A lone tryptophan sits in a helix at the edge of this binding site, on a DUF4974 domain-containing protein from uncultured Duncaniella sp. The binder is an antibody Fv. None of these designs has been made or assayed, so all structures and outcomes are computed.

Target: MFENQPLRCIMRDLSRWYDFDYEFADSDIEEIIFLGSIPRYSDFTIAVSIIEKCSGLRISIRDGKVYIQRK

Starting antibody: VH: QVQLQQWGAGLLKPSETLSLTCAVYGVSLSLGNLYWIRQPPGKGLEWIGEINHRGRANYNPSLKSRVTISVDTSKNQFSLKLSSVTAADTAVYYCARWILITTEDGNTIEMIWGQGTMVTVSS VL: DIQMTQSPSSLSASVGDRVTITCRASQSIIIYLNWYQQKPGKAPKLLIYAADDLASGVPSRFSGSGSGTDFTLTISSLQPEDFATYYCQQFYDIPLTFGQGTKLEIK

The predicted pose of the binder on its target:
Amino acid sequence: MFENQPLRCIMRDLSRWYDFDYEFADSDIEEIIFLGSIPRYSDFTIAVSIIEKCSGLRISIRDGKVYIQRK
Amino acid sequence: QVQLQQWGAGLLKPSETLSLTCAVYGVSLSLGNLYWIRQPPGKGLEWIGEINHRGRANYNPSLKSRVTISVDTSKNQFSLKLSSVTAADTAVYYCARWILITTEDGNTIEMIWGQGTMVTVSS
Amino acid sequence: DIQMTQSPSSLSASVGDRVTITCRASQSIIIYLNWYQQKPGKAPKLLIYAADDLASGVPSRFSGSGSGTDFTLTISSLQPEDFATYYCQQFYDIPLTFGQGTKLEIK
């Protein structure tokens, strides 16, 4: 389970687990606490949907890289 | 648009190795897993395993000793090998993956499946 | 392994009916459950993910609910094209497991 940590920590751990690159649009987004949970064996796509829903942020994917930004 | 096409031999004798390939078209694969799922005739669905774009795989423990899933990233192709088949392995085999669908209001998701390959193991 | 048990195994209903299909997990899976529709000779189609989120392109007459061990798929007004077999599937832990299916027949 990936849960209850700053998005910086969540994205770092997800990046290692799912093997992707990512970038935050702003540094203050990194410190937002993710108040949800993601099962370890959920697909990356479902994990992205959960993060968007729980954080109110927007996640986009361009050229295989994940971008996290405010909506 | 994303499409999955699968192929491989559909008729096997006991003890042979099942070998199937799934090709992904319409997107460069870098995120999410490719899944192998099977369905015996008239029965339900069984997850065989999954693999990511860098070759990290997870397998159903019930099949782990006999199954290998692999990826050729240069061709966006994924393979399933299941050794030492018996009649119990007779099923339709599917590859599948999740995709993100970007809309004006954000993201939603869809699951894309291959057409299925009927594999029969003669008794 | 987490066992998923669906009920009923089959049912018949008329166009316009509200249909409810249930799925029970052998242990808590929180909300980590998907619903699929499968028509004869076709691959399954995703309807609902994570208990209650509608997949892309799925009509709004489909909805999901539940948490923990008990989950429900509802079709609010049955249409002729909804004749199919429905499966639940958990993704809380491996092996990923499916229910045995519910066959819906339209009368």

Numbering runs sequentially along each chain. Binder residues are marked heavy or light; all others are the target's. Each candidate is compared with the template, the best design so far.

## Candidate 1

Problem: What happens on changing heavy threonine 102 to glutamate, in CDR-H3?

Solution: The candidate ranks better and becomes the template. The threonine only grazes Arg58, whereas glutamate rests against Ser60 and hydrogen-bonds to the Ile61 backbone. Its longer reach probably helps it engage this strand.

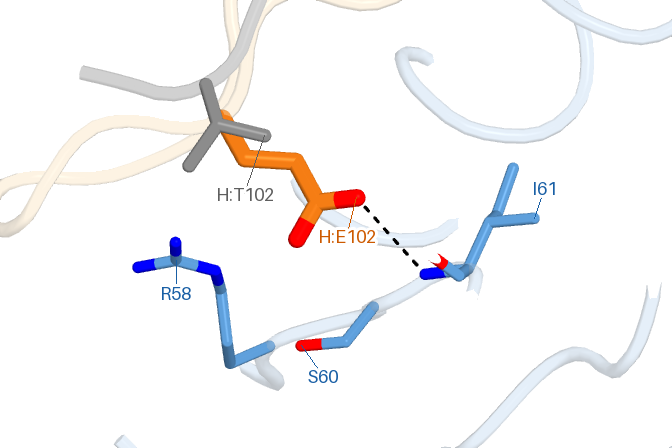
Heavy threonine 102 (old, gray) to glutamate (new, orange), with target Arg58, Ser60 and Ile61 in blue. Each close-up shows one of several predicted models, with close polar atoms joined by dashes; the description keeps to bonds found in a majority of the models.

## Candidate 2

Problem: What about heavy arginine 56 to lysine and isoleucine 99 to leucine, with light tyrosine 32 to valine and aspartate 52 to tryptophan?

Solution: It ranks far worse. Light Tyr32, in CDR-L1, hydrogen-bonds to Ser37 and covers Met1, Pro39 and Ile50; valine merely brushes Pro39. Light position 52 loses its salt bridge to Lys53, and heavy 56 its bond to the Trp17 backbone. Any of these losses could contribute.

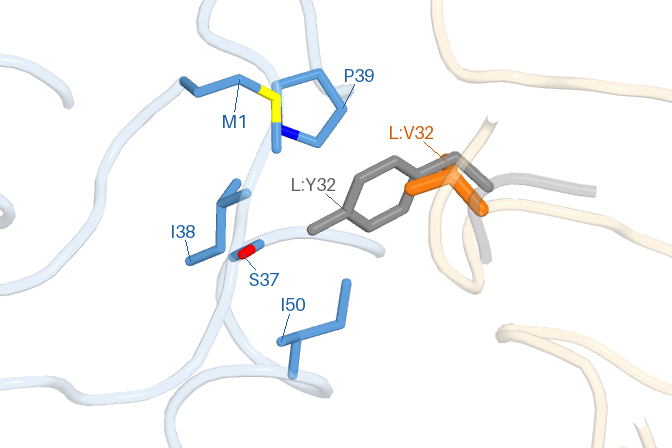
Light tyrosine 32 to valine, near Ser37, Pro39 and Ile50.

## Candidate 3

Problem: Does changing heavy histidine 53 to asparagine, in CDR-H2, matter?

Solution: It is predicted to be harmless, and the template stays. Histidine leans on Asp19 and bonds to its backbone, while asparagine finds no lasting partner. That contact seems dispensable.

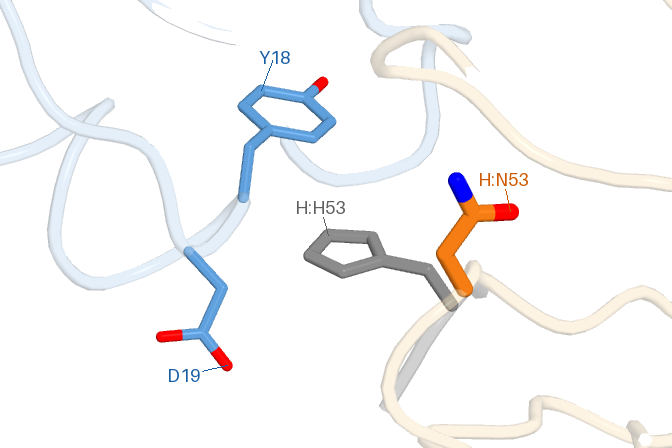
Heavy histidine 53 to asparagine, beside Tyr18 and Asp19.

## Candidate 4

Problem: How do heavy glutamate 104 to glycine, aspartate 105 to glutamate and isoleucine 109 to threonine fare with light isoleucine 94 to valine?

Solution: The modelled interface deteriorates. Heavy Ile109 in CDR-H3 packs against helical Thr45 and Ile46, which the smaller, polar threonine hardly reaches. That is a plausible cause, since heavy 104 and 105 remain marginal and light 94 keeps Tyr41.

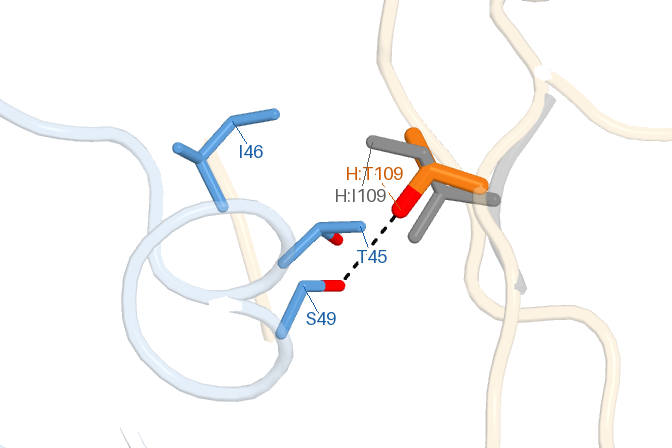
Heavy isoleucine 109 to threonine, near Thr45, Ile46 and Ser49.

## Candidate 5

Problem: What follows from heavy serine 30 to arginine, in CDR-H1?

Solution: The change is expected to hurt. Arginine bonds to the Asp19 backbone where serine had no stable contact, but heavy His53 loses Asp19 and heavy Arg56 its Trp17 bond. The newcomer may unsettle the neighbouring loop.

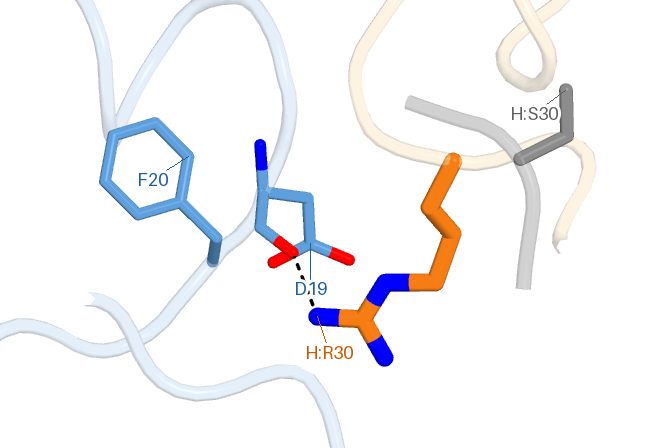
Heavy serine 30 to arginine near Asp19 and Phe20, with the old binder overlaid on the new pose.

## Candidate 6

Problem: What if heavy glycine 32 to valine and histidine 53 to tyrosine accompany light tyrosine 32 to valine and asparagine 34 to leucine?

Solution: The set ranks worse. Light Val32 keeps Pro39 and Ile50 but has no hydroxyl for Ser37, and heavy Tyr53 loses the Asp19 bond. The other positions contribute little contact before or after.

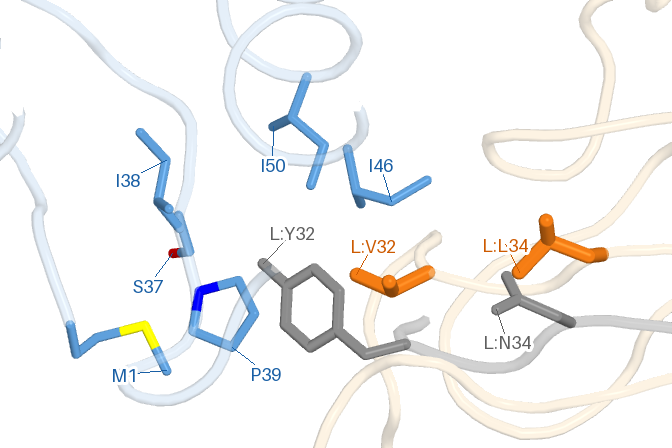
Light tyrosine 32 to valine and asparagine 34 to leucine, near Ser37, Pro39, Ile46 and Ile50.

## Candidate 7

Problem: How does heavy leucine 31 to methionine, in CDR-H1, compare?

Solution: It is predicted to weaken binding. Methionine retains leucine's packing on Phe20, Phe44 and Gly64 and adds Ile61, while heavy Leu100 loses Ile61 and hydrogen bonds shift elsewhere. These mixed effects do not clearly explain the result.

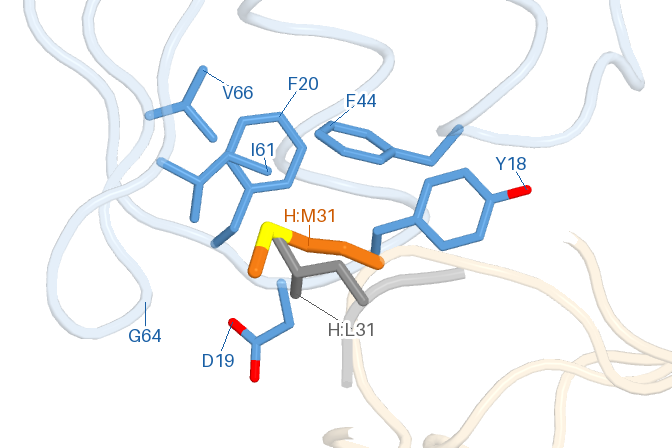
Heavy leucine 31 to methionine, among Phe20, Phe44, Ile61 and Gly64.

## Candidate 8

Problem: What comes of heavy leucine 31 to alanine, tyrosine 35 to proline, aspartate 105 to methionine and isoleucine 109 to tryptophan?

Solution: The modelled interface deteriorates sharply. Alanine reaches only Phe44 in the hydrophobic patch, and proline forfeits heavy Tyr35's hydrogen bond to Asp43. Tryptophan's new bond to Ser49 apparently cannot compensate.

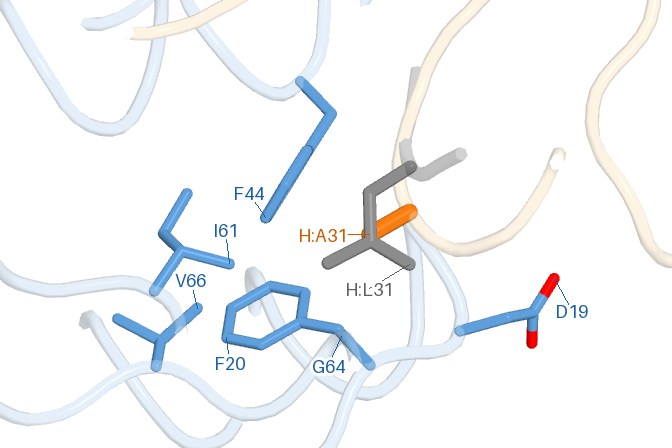
Heavy leucine 31 to alanine, near Phe20, Phe44 and Gly64.

## Candidate 9

Problem: Where do heavy tyrosine 35 to arginine and glutamate 102 to phenylalanine lead, alongside light tyrosine 32 to asparagine and aspartate 93 to tyrosine?

Solution: They are predicted to weaken binding greatly. Arginine fails to engage Asp43 despite its opposite charge, and phenylalanine cannot hydrogen-bond to Ile61. Light Asn32 keeps a bond to the Ser37 backbone but loses the ring's packing.

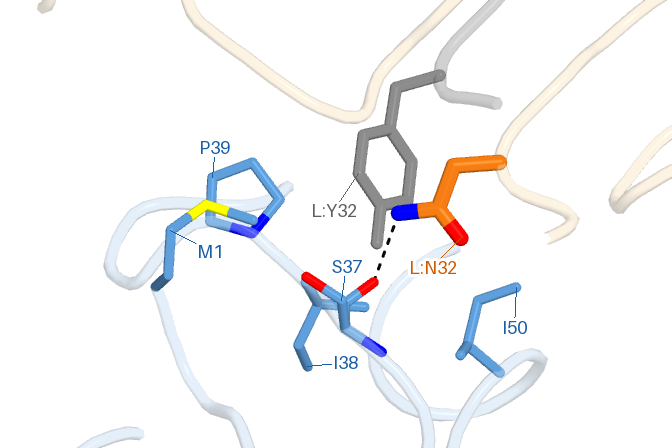
Light tyrosine 32 to asparagine, near Ser37, Pro39 and Ile50.

## Candidate 10

Problem: What does light aspartate 93 to arginine do in CDR-L3?

Solution: It is predicted to be harmful. Aspartate only skims Tyr41, arginine holds nothing, and heavy Asn58 slips off Tyr41. Such small differences leave the cause uncertain.

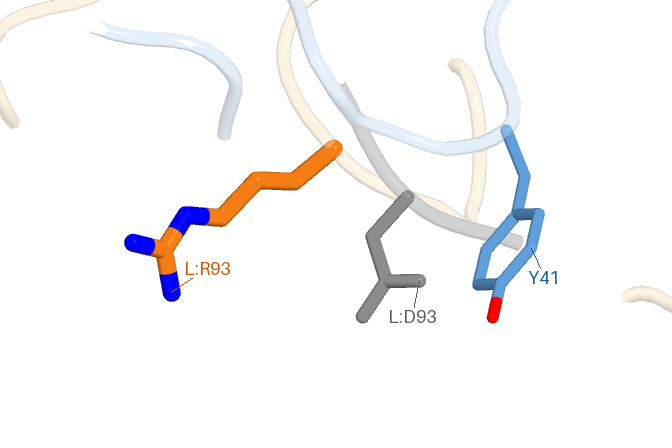
Light aspartate 93 to arginine, beside Tyr41.

## Candidate 11

Problem: How do heavy leucine 31 to methionine, arginine 56 to methionine and tryptophan 98 to phenylalanine combine with light phenylalanine 91 to leucine?

Solution: The modelled interface improves, and all these changes enter the template. Heavy Met31 adds Ile61, and heavy Met56 trades a backbone bond for packing on Trp17. The smaller heavy Phe98 and light Leu91 shed some contacts but keep Ile46. Nearby, heavy Asn33 bonds to Tyr18 and heavy Asn52 to the Trp17 backbone. Since heavy Met31 alone ranks worse, the gain presumably depends on its companions.

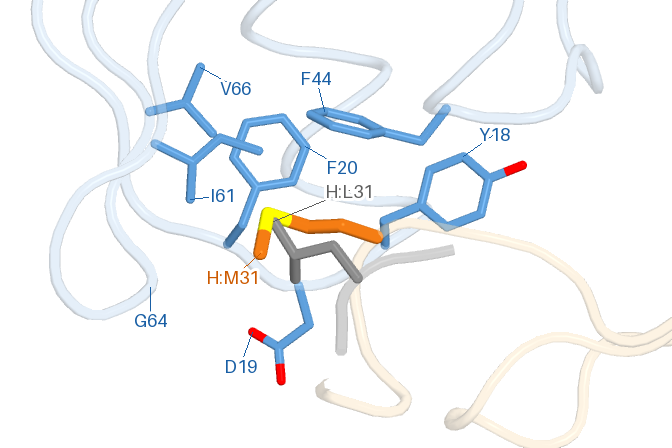
Heavy leucine 31 to methionine, with Phe20, Phe44, Ile61 and Gly64.

## Candidate 12

Problem: What about heavy glycine 32 to glutamate and arginine 54 to lysine, with light tyrosine 32 to alanine and leucine 91 to glutamine?

Solution: The candidate ranks much worse. Lysine gains a salt bridge to Asp19 and glutamate meets Thr45. However, alanine gives up Ser37, Ile46 and Ile50, and polar glutamine scarcely touches Ile46, probably leaving this hydrophobic surface poorly covered.

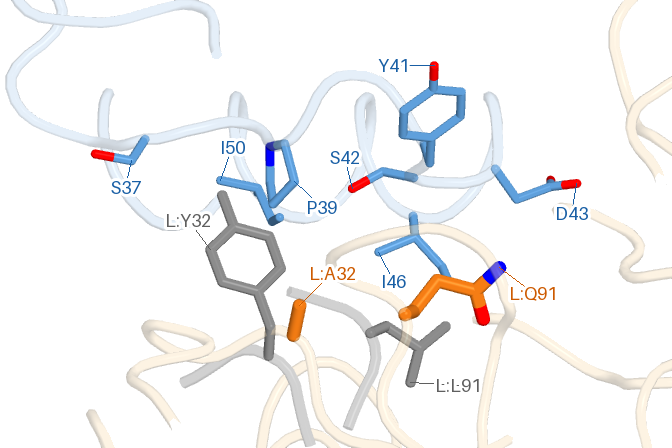
Light tyrosine 32 to alanine and leucine 91 to glutamine, around Pro39, Ile46 and Ile50.

## Candidate 13

Problem: What is the effect of heavy threonine 103 to glycine, in CDR-H3?

Solution: The ranking hardly moves, so the template stands. Glancing contact with Arg58 becomes a backbone hydrogen bond, suggesting that the threonine side chain contributes little.

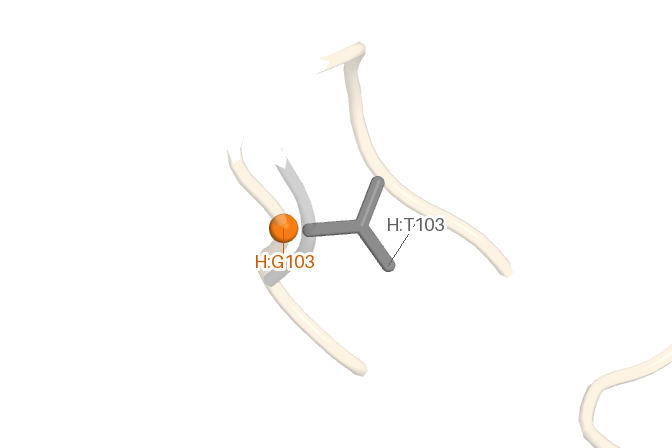
Heavy threonine 103 to glycine, with no target residue near enough to draw.

## Candidate 14

Problem: How do heavy methionine 31 to arginine, histidine 53 to asparagine, methionine 56 to lysine and phenylalanine 98 to arginine fare?

Solution: They are expected to hurt badly. Heavy Arg31 abandons the Phe20 and Phe44 patch, which likely suits a charge poorly. Packing on Trp17 and Tyr18 also fades, although heavy Arg98 forms a salt bridge with Asp43.

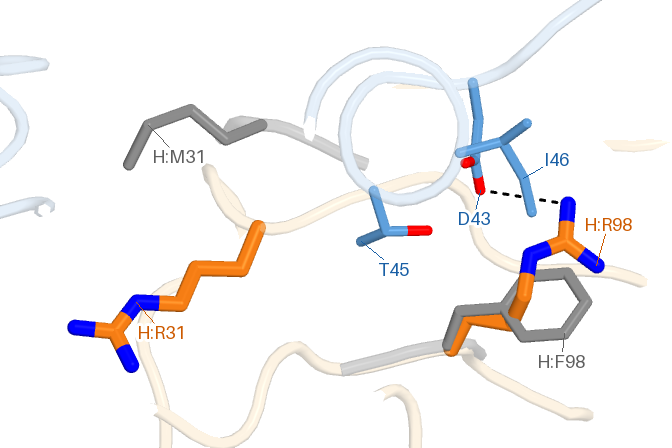
Heavy methionine 31 and phenylalanine 98 to arginine near Asp43, Thr45 and Ile46, with the old binder overlaid on the new pose.

## Candidate 15

Problem: What results from heavy aspartate 105 to glutamate, asparagine 107 to phenylalanine and isoleucine 109 to leucine, plus light tyrosine 32 to tryptophan?

Solution: This ranks worse. Phenylalanine packs on Val48, Ser49 and Ile59 but loses heavy Asn107's hydrogen bonds to Glu52 and Ile59. Tryptophan covers more surface without bonding to Ser37, and leucine loses Ser49. The added bulk may not repay the lost bonds.

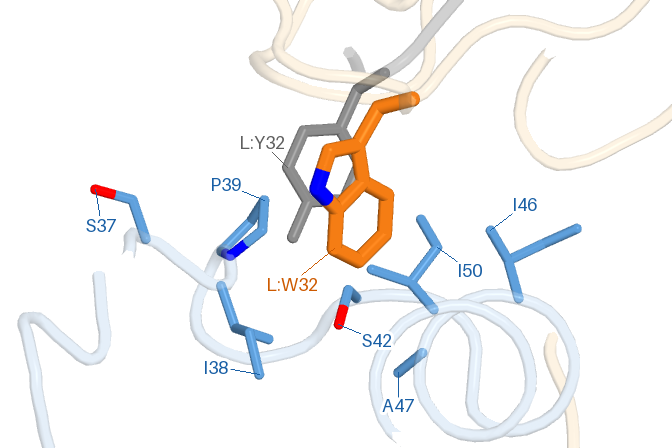
Light tyrosine 32 to tryptophan, near Ser37, Pro39, Ile46 and Ile50.

## Candidate 16

Problem: What if heavy leucine 100 to phenylalanine joins light isoleucine 30 to tyrosine, aspartate 52 to glutamate and aspartate 53 to glutamate?

Solution: The set is predicted to be harmless and is not kept. Phenylalanine retains Thr45 and Val48 while adding Ile59, and tyrosine reaches Ser37. Both glutamates preserve the Lys53 salt bridges, so charge may matter more than length there.

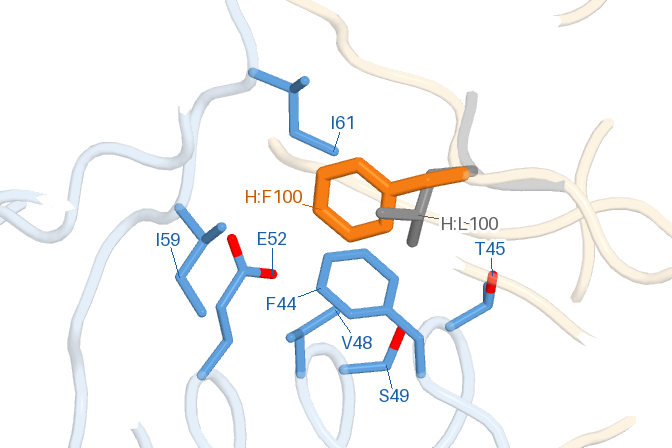
Heavy leucine 100 to phenylalanine, near Thr45, Val48 and Ile59.

## Candidate 17

Problem: How do heavy glycine 32 to arginine, asparagine 52 to tyrosine and asparagine 58 to aspartate perform with light tyrosine 32 to serine?

Solution: They are predicted to be very harmful. Serine loses the tyrosine's Ser37 bond and hydrophobic packing. Heavy Tyr52 lies against Trp17 and Tyr18 without asparagine's backbone bond, and neither new charge finds a partner.

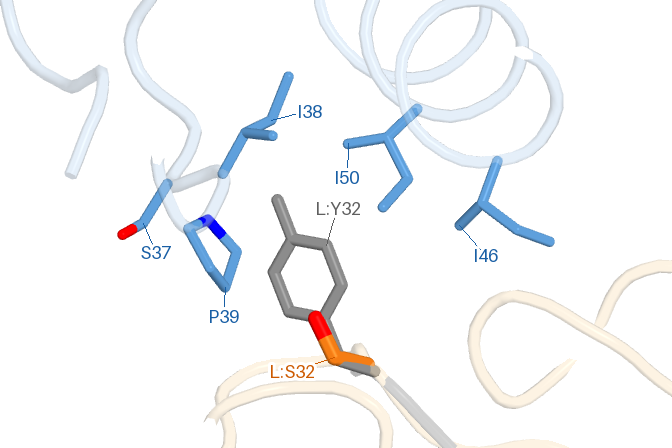
Light tyrosine 32 to serine, near Ser37, Pro39, Ile46 and Ile50.

## Candidate 18

Problem: Does heavy phenylalanine 98 to leucine, in CDR-H3, make a difference?

Solution: It ranks about level, leaving the template unchanged. Leucine still packs on Thr45 and Ile46 and adds Asp43, so a ring seems unnecessary.

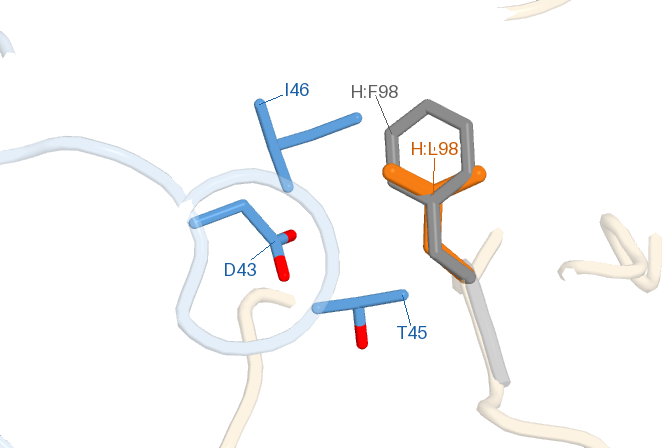
Heavy phenylalanine 98 to leucine, beside Asp43, Thr45 and Ile46.

## What the target wants

The best design overall is candidate 11, which ranks better than the start and has a confidently predicted interface. It carries heavy Met31, Met56, Phe98 and Glu102, with light Leu91.

Final antibody: VH: QVQLQQWGAGLLKPSETLSLTCAVYGVSLSMGNLYWIRQPPGKGLEWIGEINHRGMANYNPSLKSRVTISVDTSKNQFSLKLSSVTAADTAVYYCARFILIETEDGNTIEMIWGQGTMVTVSS VL: DIQMTQSPSSLSASVGDRVTITCRASQSIIIYLNWYQQKPGKAPKLLIYAADDLASGVPSRFSGSGSGTDFTLTISSLQPEDFATYYCQQLYDIPLTFGQGTKLEIK

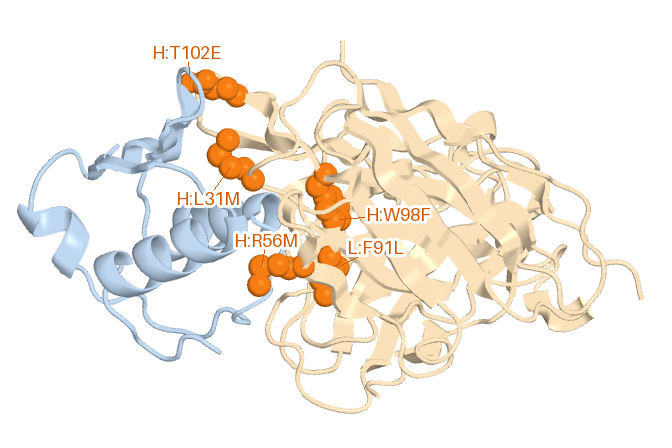
The final complex, with the target pale blue, the binder pale orange and changed side chains as orange spheres.

The predictions favor hydrophobic side chains at heavy 31 for Phe20 and Phe44, and at heavy 98, 100 and 109 and light 91 along the helix spanning Thr45 to Ser49. Heavy methionine 56 suits Trp17, though it is only tried in combination.

Among polar contacts, they favor glutamate at heavy 102, the only change that helps alone, which pairs with Arg58 in the final model. They also favor keeping heavy Tyr35 for Asp43, heavy Asn52 for Trp17, heavy Asn107 for Glu52 and Ile59, and acids at light 52 and 53 for Lys53. Light Tyr32 supplies both a ring and a hydroxyl, and every candidate replacing it ranks worse, although always alongside other changes.

The predictions argue against arginine at heavy 30 or light 93, tiny or charged residues facing the hydrophobic patches, and extra bulk bought at the cost of existing hydrogen bonds.